A binder at this site had to cover β-strands and loops in which carboxylates lie close to aliphatic and aromatic side chains. Burying nonpolar groups is generally favorable, whereas stripping water from charged neighbors is costly. The target was the membrane-bound lysozyme inhibitor of c-type lysozyme from Sphingomonas, and the binder was a 71-residue miniprotein. All structures and outcomes here were predicted by a model, and none was tested experimentally.

Target sequence: MPYLPLALIVLTAPVPAQSGATIPAKFRGEWARTLADCRARGGENSAGFTVAADMVVYYEDSDVMQQVRLTDPNTLTYKSKFVSADGEEPSEGTLRLSADGKRMLGSTREEDLIRCPG

Starting binder sequence: PRGRRREERRSPEERLAFVLKILARFIKRNPDFAAGQAEERGMSDEEIEIAAETLRIILRILANLLAELAQ

A model of the two together, with the target as the first chain:
């Protein structure tokens, strides 16, 4: 019965990054401009956000994931339902990590976010 | 990522509506977890961990809102 190794490979093979609506663990966490913003209660002035398994949460709205696709190990694109007090609408976006995974990259370097200590 | 800036901030009542909306979506998407039946209905350990993490985030947002209103 030499197919036990093949069954093990199939059972342990990583699923390619097409799990649908789940954000990989490396992107998850609280992201903010500065450590002071990480410590700020209420998040009033933060350009930051919190990334969970199925959503990106802002100060008063969220992107609830409908489709997540890795374009490379540190970059994903998503389609989402943008949820706020006003209702819901389709949305899309991109999350991009620095090579060491410690920064969420913005449009400019000044917009980069750090990972808040946990 | 898409989000509103401070200059377009909503009232505390509108922010509460937002928090309640995402909580309602959590319950709808995780009915077995919300009912305390995760193990009985066969949720995997990973699914339970994800649901628990999501709930902690929602509760943290609610707690932050309540703390802000208490100031």
């Amino acid at each position: 019965m030499p197919y036990l190794p093949l069954a093990l490979i199939v059972l342990t093979a990583p699923v390619p990054a097409q799990s649908g609506a789940t954000i990989p663990a490396k992107f998850r966490g609280e992201w903010a401009r500065t450590l002071a913003d990480c410590r700020a209660r209420g998040g009033e002035n933060s350009a930051g956000f919190t990334v969970a398994a199925d959503m990106v949460v802002y100060y008063e709205d969220s992107d609830v994931m409908q489709q997540v696709r890795l374009t490379d190990p540190n970059t994903l694109t998503y389609k989402s339902k943008f949820v706020s007090a006003d209702g819901e609408e389709p949305s899309e976006g991109t999350l991009r990590l620095s090579a060491d995974g410690k920064r969420m990259l913005g449009s400019t370097r000044e917009e980069d976010l750090i990972r808040c200590p946990g | 990522p898409r989000g509103r800036r401070r200059e377009e901030r909503r009232s505390p009542e509108e922010r509460l509506a937002f928090v309640l909306k995402i909580l309602a979506r959590f319950i709808k998407r995780n009915p077995d977890f919300a009912a305390g039946q995760a193990e009985e209905r066969g949720m995997s350990d990973e699914e339970i961990e994800i649901a628990a993490e999501t709930l902690r985030i929602i509760l943290r947002i609610l707690a932050n809102l309540l703390a802000e209103l208490a100031q």

The starting binder met the target through an arginine-rich N-terminal loop, helix 1 and helix 4. Each trial introduced script-chosen mutations into the incumbent, the best binder up to that point, and was compared with it.

In trial 1, Arg4 to Ala, Arg15 to Leu and Ile50 to Trp were together computed to be unfavorable. In the binder, Arg4 of the loop had grazed target Glu60 and Asp61, Arg15 of helix 1 had hydrogen-bonded to target Tyr59, and Ile50 of helix 4 had rested on target Ala53. The variant could not be placed reliably, and no single mutation could be blamed.

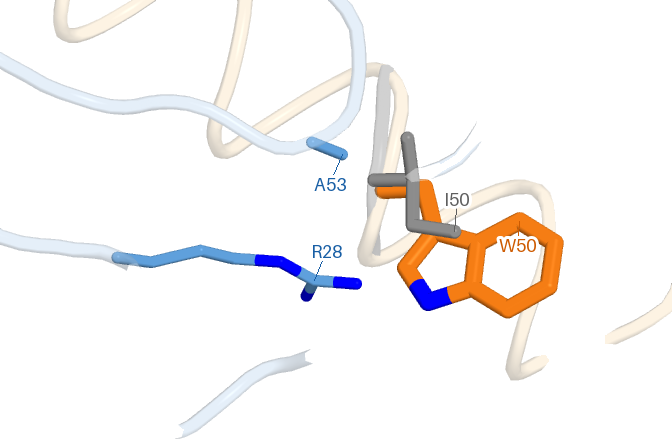
Ile50 to Trp, overlaid on the earlier pose, with the old side chain gray, the new one orange and target Arg28 and Ala53 blue. Throughout, dashed lines are the polar contacts of just the one model drawn; the discussion ignores those that don't recur across predictions.

Trial 2 combined Arg9 to Val, Glu53 to Gln and Arg60 to Pro, and the model judged binding less likely. Loop residue Arg9 had lain against target Tyr59, while binder Glu53 and Arg60 had formed salt bridges with target Arg28 and Glu30, respectively. No dependable complex emerged. Lost charge pairing may have contributed, as may distortion of helix 4 by proline.

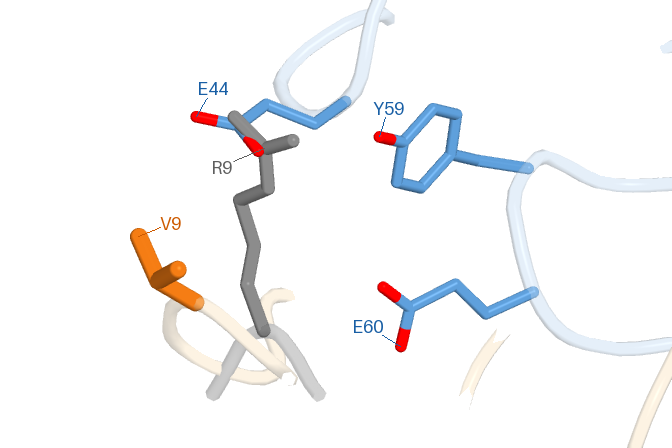
Arg9 to Val, with target Glu44, Tyr59 and Glu60.

Phe18 to Leu, alone in trial 3, made the design less likely to bind, by the model. The phenyl ring had projected from helix 1 onto target Glu60, Asp61, Ser62 and Ser84. With leucine the binding geometry became uncertain, suggesting that a smaller, branched side chain could not replace the flat ring.

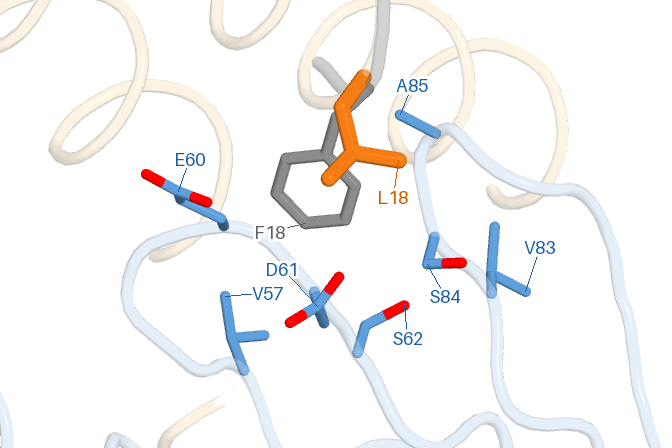
Phe18 to Leu, with target Glu60, Asp61, Ser62 and Ser84.

Trial 4 paired Arg2 to Trp with Lys21 to Phe and was computed to be unfavorable. Binder Arg2 had contacted target Tyr58 and Phe82 and paired with Glu89. Lys21, on helix 1, had lain on target Val83 and hydrogen-bonded to the backbone of Ser84. Both mutations exchanged a cation for an aromatic ring, and the model found no convincing arrangement for the result.

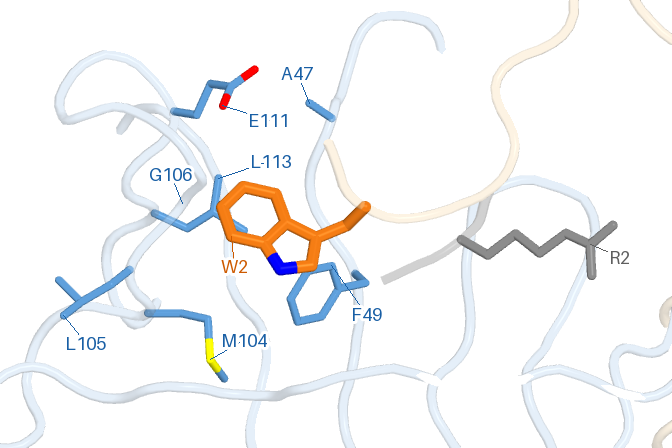
Arg2 to Trp, overlaid on the earlier pose, with target Ala47, Phe49 and Glu111.

In trial 5, Arg15 to Met lowered the modelled likelihood of binding. The arginine had lain across target Tyr59 and Glu60, hydrogen-bonding to the tyrosine, and its replacement left the binder's position unresolved. Methionine is also long and flexible, so the missing ingredient was probably the charged, polar guanidinium group.

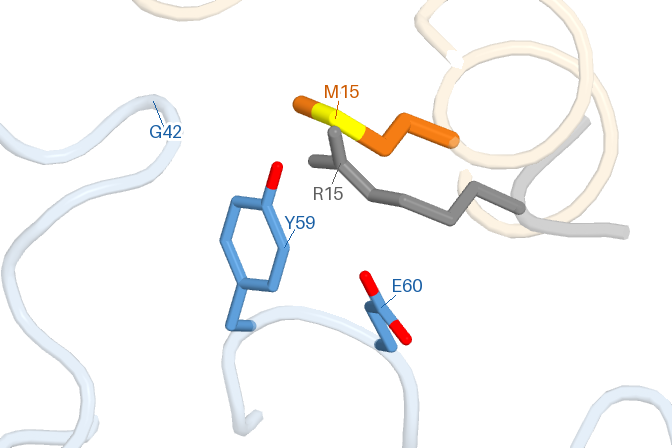
Arg15 to Met, with target Gly42, Tyr59 and Glu60.

Pro1 to Ala and Arg6 to Leu, in trial 6, were computed to be unfavorable. At the binder's tip, Pro1 had nestled against target Phe49, Tyr58 and Leu95, while Arg6, further along the loop, had paired with target Glu44. Either reduced nonpolar contact or the missing charge could have been responsible, and there was no trustworthy structure to inspect.

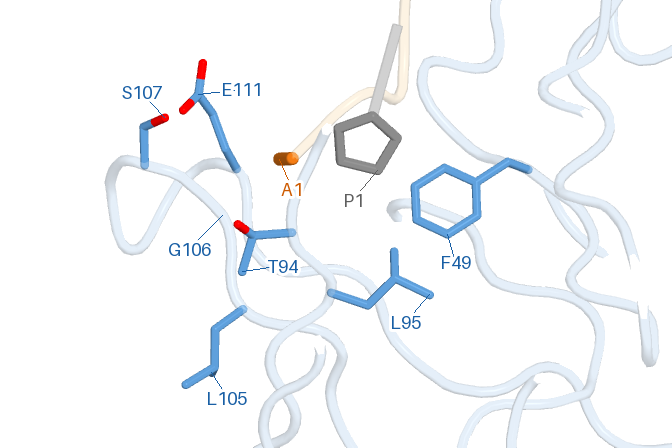
Pro1 to Ala, overlaid on the earlier pose, with target Phe49, Thr94 and Leu95.

Trial 7 introduced Phe18 to Trp, which made the design far more likely to bind, by the model, and gave a new incumbent. The indole kept the phenyl ring's partners and extended to target Val57, Tyr59 and Val83. The new residue also hydrogen-bonded to target Ser62 and the Val83 backbone. A broader ring bearing an NH donor apparently suited this partly polar patch. Elsewhere, binder Arg6 and Arg9 gained salt bridges to target Glu60, although binder Arg15 lost its hydrogen bond to target Tyr59.

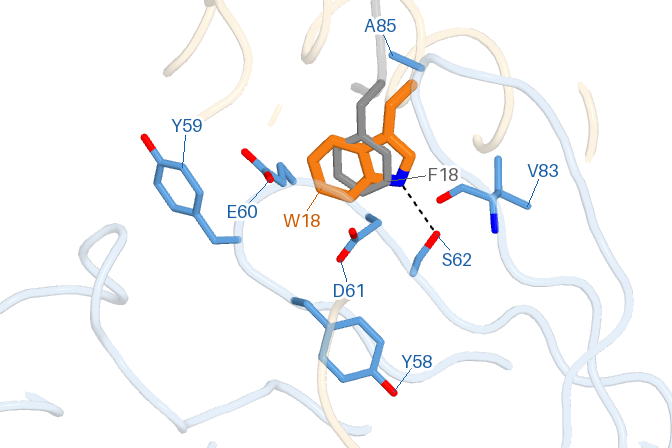
Phe18 to Trp, with target Tyr59, Glu60, Asp61, Ser62 and Val83.

In trial 8, Glu14 to Tyr, Trp18 to Asn and Thr54 to Asp were computed to be strongly unfavorable. Glu14 of helix 1 had touched target Ala85, and Thr54 of helix 4 had hydrogen-bonded to target Asp54. No credible complex was obtained. Removal of the indole was a likely cause, given the earlier results at position 18, but a carboxylate facing target Asp54 could also have been repelled.

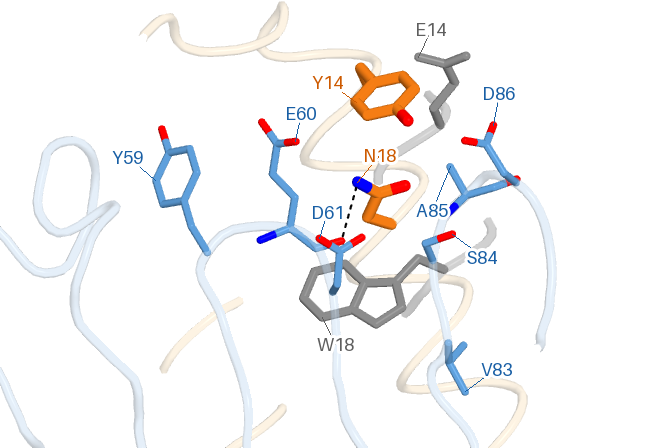
Trp18 to Asn and Glu14 to Tyr, with target Tyr59, Glu60, Val83 and Ala85.

Trial 9 brought together Arg6 to Lys, Arg9 to Lys and Glu14 to Ala, leaving the design less likely to bind in the model. Both arginines had formed salt bridges with target Glu60. Binder Lys6 found no lasting partner, Lys9 paired with target Glu44 instead, and binder Ala14 only skimmed target Ala85. Retaining positive charge in the loop thus did not preserve its contacts, perhaps because guanidinium offers a broader hydrogen-bonding edge than ammonium.

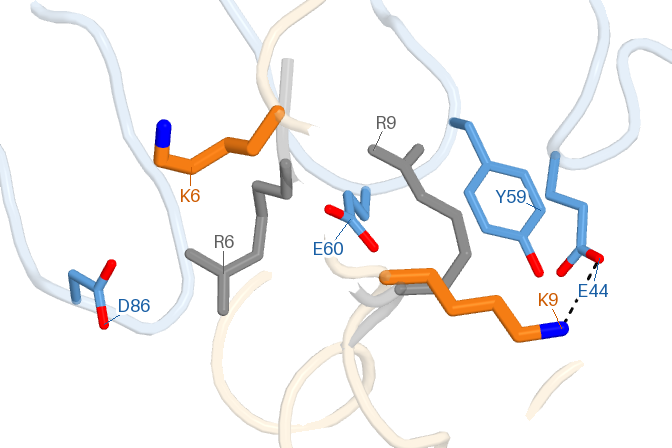
Arg9 to Lys and Arg6 to Lys, with target Glu44, Tyr59, Glu60 and Asp86.

Arg10 to Met, the sole mutation in trial 10, was computed to be strongly unfavorable. This loop position kept its backbone hydrogen bond to target Glu60 and its packing against Glu60 and Ala85, but lost the salt bridge to target Asp86. Because its other contacts survived, that charge pair was the most plausible source of the difference. Hydrogen bonds regained by binder Arg15 and Lys21 did not compensate.

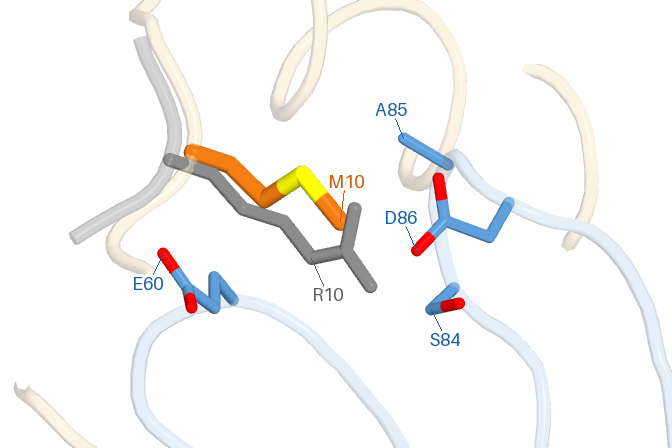
Arg10 to Met, with target Glu60, Ser84, Ala85 and Asp86.

With Arg15 to Tyr and Arg29 to Glu, trial 11 was far less likely to bind, by the model. Binder Arg15 had rested on target Tyr59 and Glu60, and Arg29, further along helix 1, had paired with target Asp54 and hydrogen-bonded to the Met65 backbone. The variant had no well-defined placement. Removing cations and adding an anion opposite an acidic surface probably weakened electrostatic complementarity.

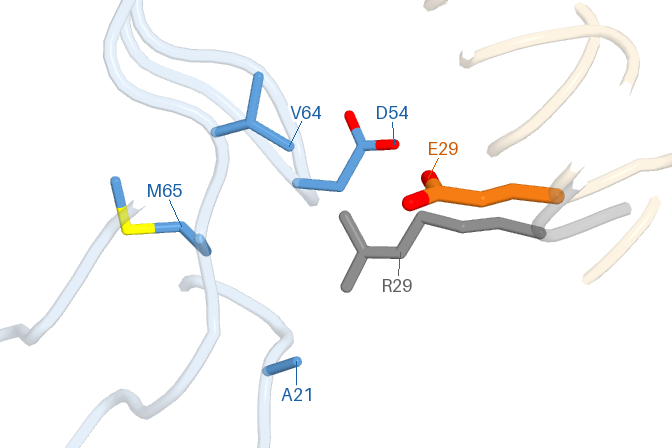
Arg29 to Glu, with target Asp54, Val64 and Met65.

Trial 12 comprised Arg10 to Tyr, Ile22 to Asn and Arg29 to Lys, a set computed to be strongly unfavorable. The model could not settle on a complex. Tyrosine could not supply the salt bridge to target Asp86, echoing trial 10, and asparagine put a polar amide where binder Ile22 had met target Val83. The lysine preserved the charge that had faced target Asp54.

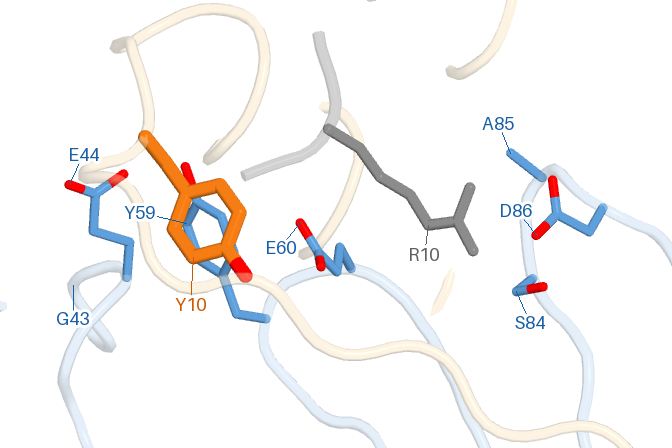
Arg10 to Tyr, overlaid on the earlier pose, with target Glu60, Ala85 and Asp86.

In trial 13, Arg25 to Val and Thr54 to Ser were computed to be favorable, and both were carried forward. Arg25 of helix 1 had formed a salt bridge with target Glu88 but also sat close to the like charge of target Lys81. Valine only brushed those residues and target Val64, while binder Ser54 kept the hydrogen bond to target Asp54. Relief of repulsion may have outweighed the lost salt bridge, although neither mutation was tested alone.

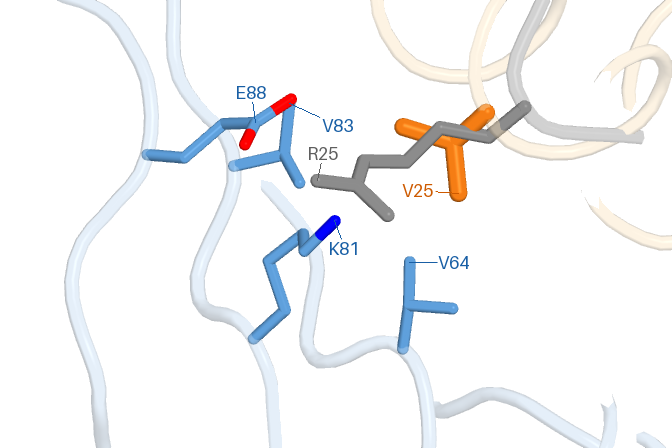
Arg25 to Val, with target Val64, Lys81, Val83 and Glu88.

Arg9 to Glu and Arg29 to Leu, in trial 14, made binding less likely according to the model. Binder Glu9 still lay against target Tyr59, but the charge reversal abolished the salt bridge to target Glu60. Binder Leu29 scarcely reached target Val64, and its side chain could not hydrogen-bond to the target's Met65 backbone. Either polar loss could have explained the decline.

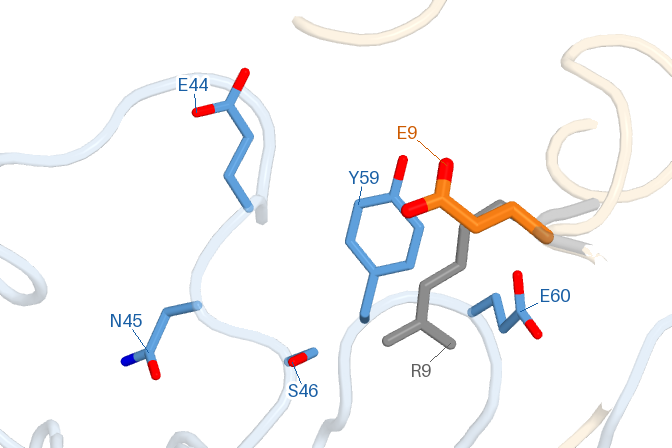
Arg9 to Glu, with target Glu44, Tyr59 and Glu60.

Trial 15 combined Pro1 to Lys, Arg4 to Thr and Glu53 to Trp and was computed to be unfavorable. Binder Pro1 had contacted target Phe49 and Leu95, and binder Arg4 had engaged target Asp61, Phe82 and Glu89. Neither replacement held a stable contact. The new tryptophan lay against target Arg28, Val51 and Ala52, but this apparently did not offset the disengaged loop residues.

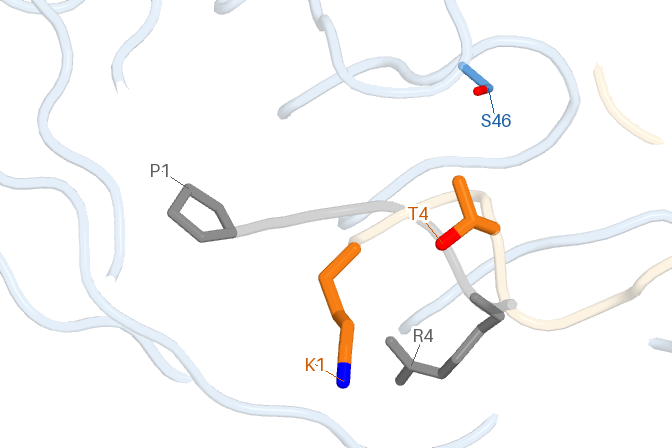
Pro1 to Lys and Arg4 to Thr, with the old binder overlaid on the new pose and target Ser46 shown.

In trial 16, Lys21 to Arg, Ile22 to Leu and Ile61 to Lys gave a design more likely to bind, by the model, and it became the incumbent. Binder Arg21 stayed against target Val83 and Gly87 and added hydrogen bonds to the Ser84 and Ala85 backbone. Leucine moved the contact at binder position 22 from target Val83 to Met55 and Ser62. On helix 4, where Ile61 had hardly reached target Val57, Lys61 hydrogen-bonded to the backbone of target Tyr58. Satisfying backbone carbonyls plausibly helped, but the gain belonged to the set.

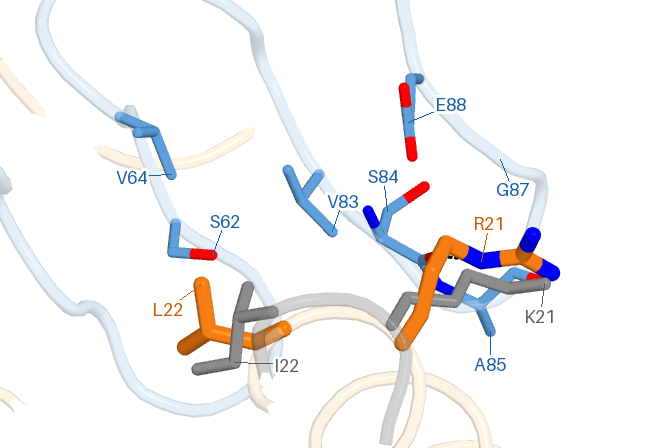
Lys21 to Arg and Ile22 to Leu, with target Ser62, Val83, Ser84, Ala85 and Gly87.

Trial 17 paired Arg21 to Val with Pro31 to Ile and was computed to be strongly unfavorable. Valine retained contact with target Val83 but lost Gly87 and the hydrogen bonds to Ser84 and Ala85. Position 31, in binder helix 2, had no persistent target contact before or after. The contacts therefore pointed to position 21, although an effect of the proline replacement on the fold could not be excluded.

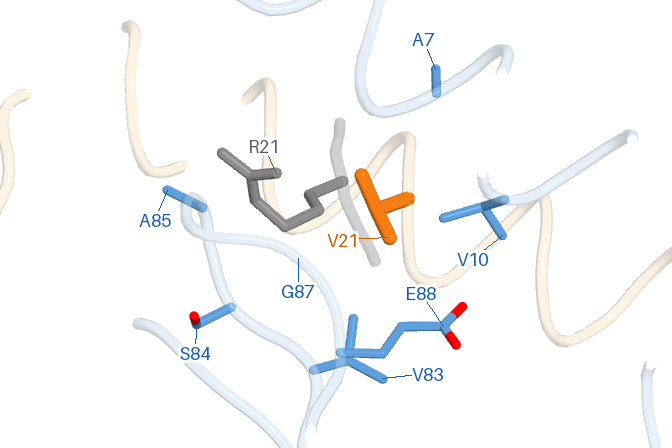
Arg21 to Val, with target Val83, Ser84, Ala85 and Gly87.

Arg2 to Pro and Arg29 to Lys, in trial 18, left the modelled likelihood of binding about the same, and the incumbent was retained. Binder position 2 traded a hydrogen bond to the backbone of target Ala47 for packing against Phe49 and Tyr58. Binder position 29 traded contacts with target Val64 and Met65 for a salt bridge to Asp54. These exchanges seemed roughly to cancel.

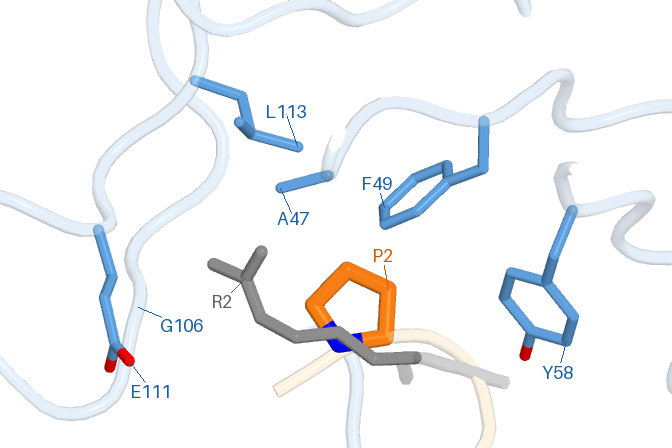
Arg2 to Pro, with target Ala47, Phe49 and Tyr58.

In trial 19, Asp32 to Leu and Ile57 to Gln were computed to be unfavorable. Position 32, in binder helix 2, made no consistent target contact in either form, and Gln57 of helix 4 rested on target Met55 as isoleucine had. An amide may have suited that nonpolar neighbor less well, but the contacts did not explain the result.

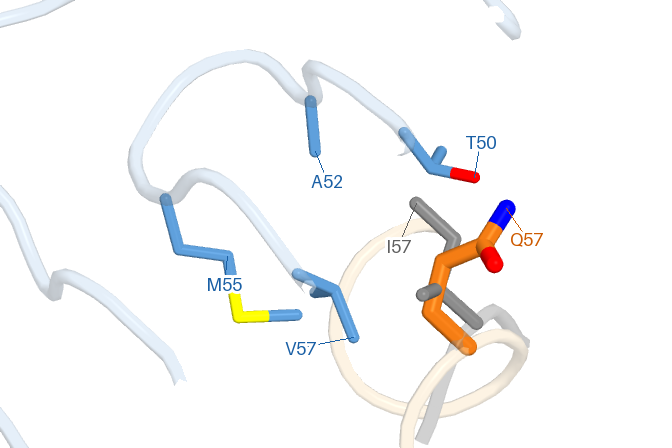
Ile57 to Gln, with target Thr50, Ala52, Met55 and Val57.

The best design overall was that of trial 16, carrying Phe18 to Trp, Lys21 to Arg, Ile22 to Leu, Arg25 to Val, Thr54 to Ser and Ile61 to Lys. By the model, it was far more likely to bind than the starting design, and its interface was predicted with confidence.

Final binder sequence: PRGRRREERRSPEERLAWVLRLLAVFIKRNPDFAAGQAEERGMSDEEIEIAAESLRIILRKLANLLAELAQ

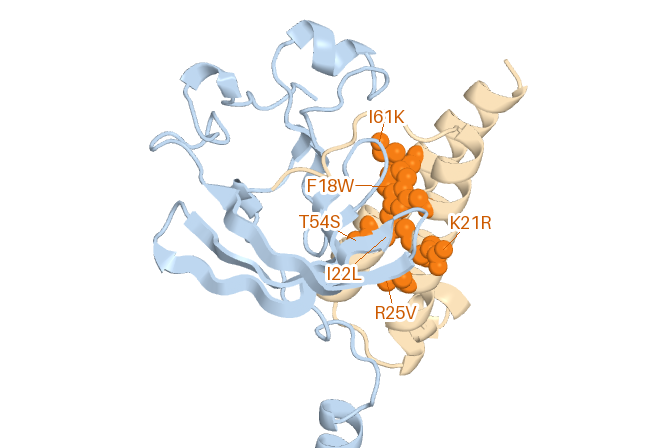
The final complex, with the target pale blue, the binder pale orange and side chains that differ from the start as orange spheres.

The predictions favored a large aromatic anchor flanked by cationic hydrogen-bond donors. Single mutations gave the clearest support to binder Trp18, spread over the target's Val57 to Ser62 and Val83 to Ala85 segments, to binder Arg10, paired with target Asp86, and to binder Arg15, lying on target Tyr59 and Glu60. Combined mutations suggested keeping binder arginines at positions 6 and 9 for target Glu60, at 4 for target Glu89, and at 21 for the target's Ser84 and Ala85 backbone. They were also consistent with nonpolar binder residues at 22 and 57 beside target Met55, a small neutral residue at 25 beside target Lys81, and donors at 54 and 61 for target Asp54 and Tyr58. Binder position 29 appeared to accept arginine or lysine. The predictions argued against shrinking the anchor, replacing the arginines at 10 and 15 with neutral side chains and, less directly, adding carboxylates opposite the target's acidic residues.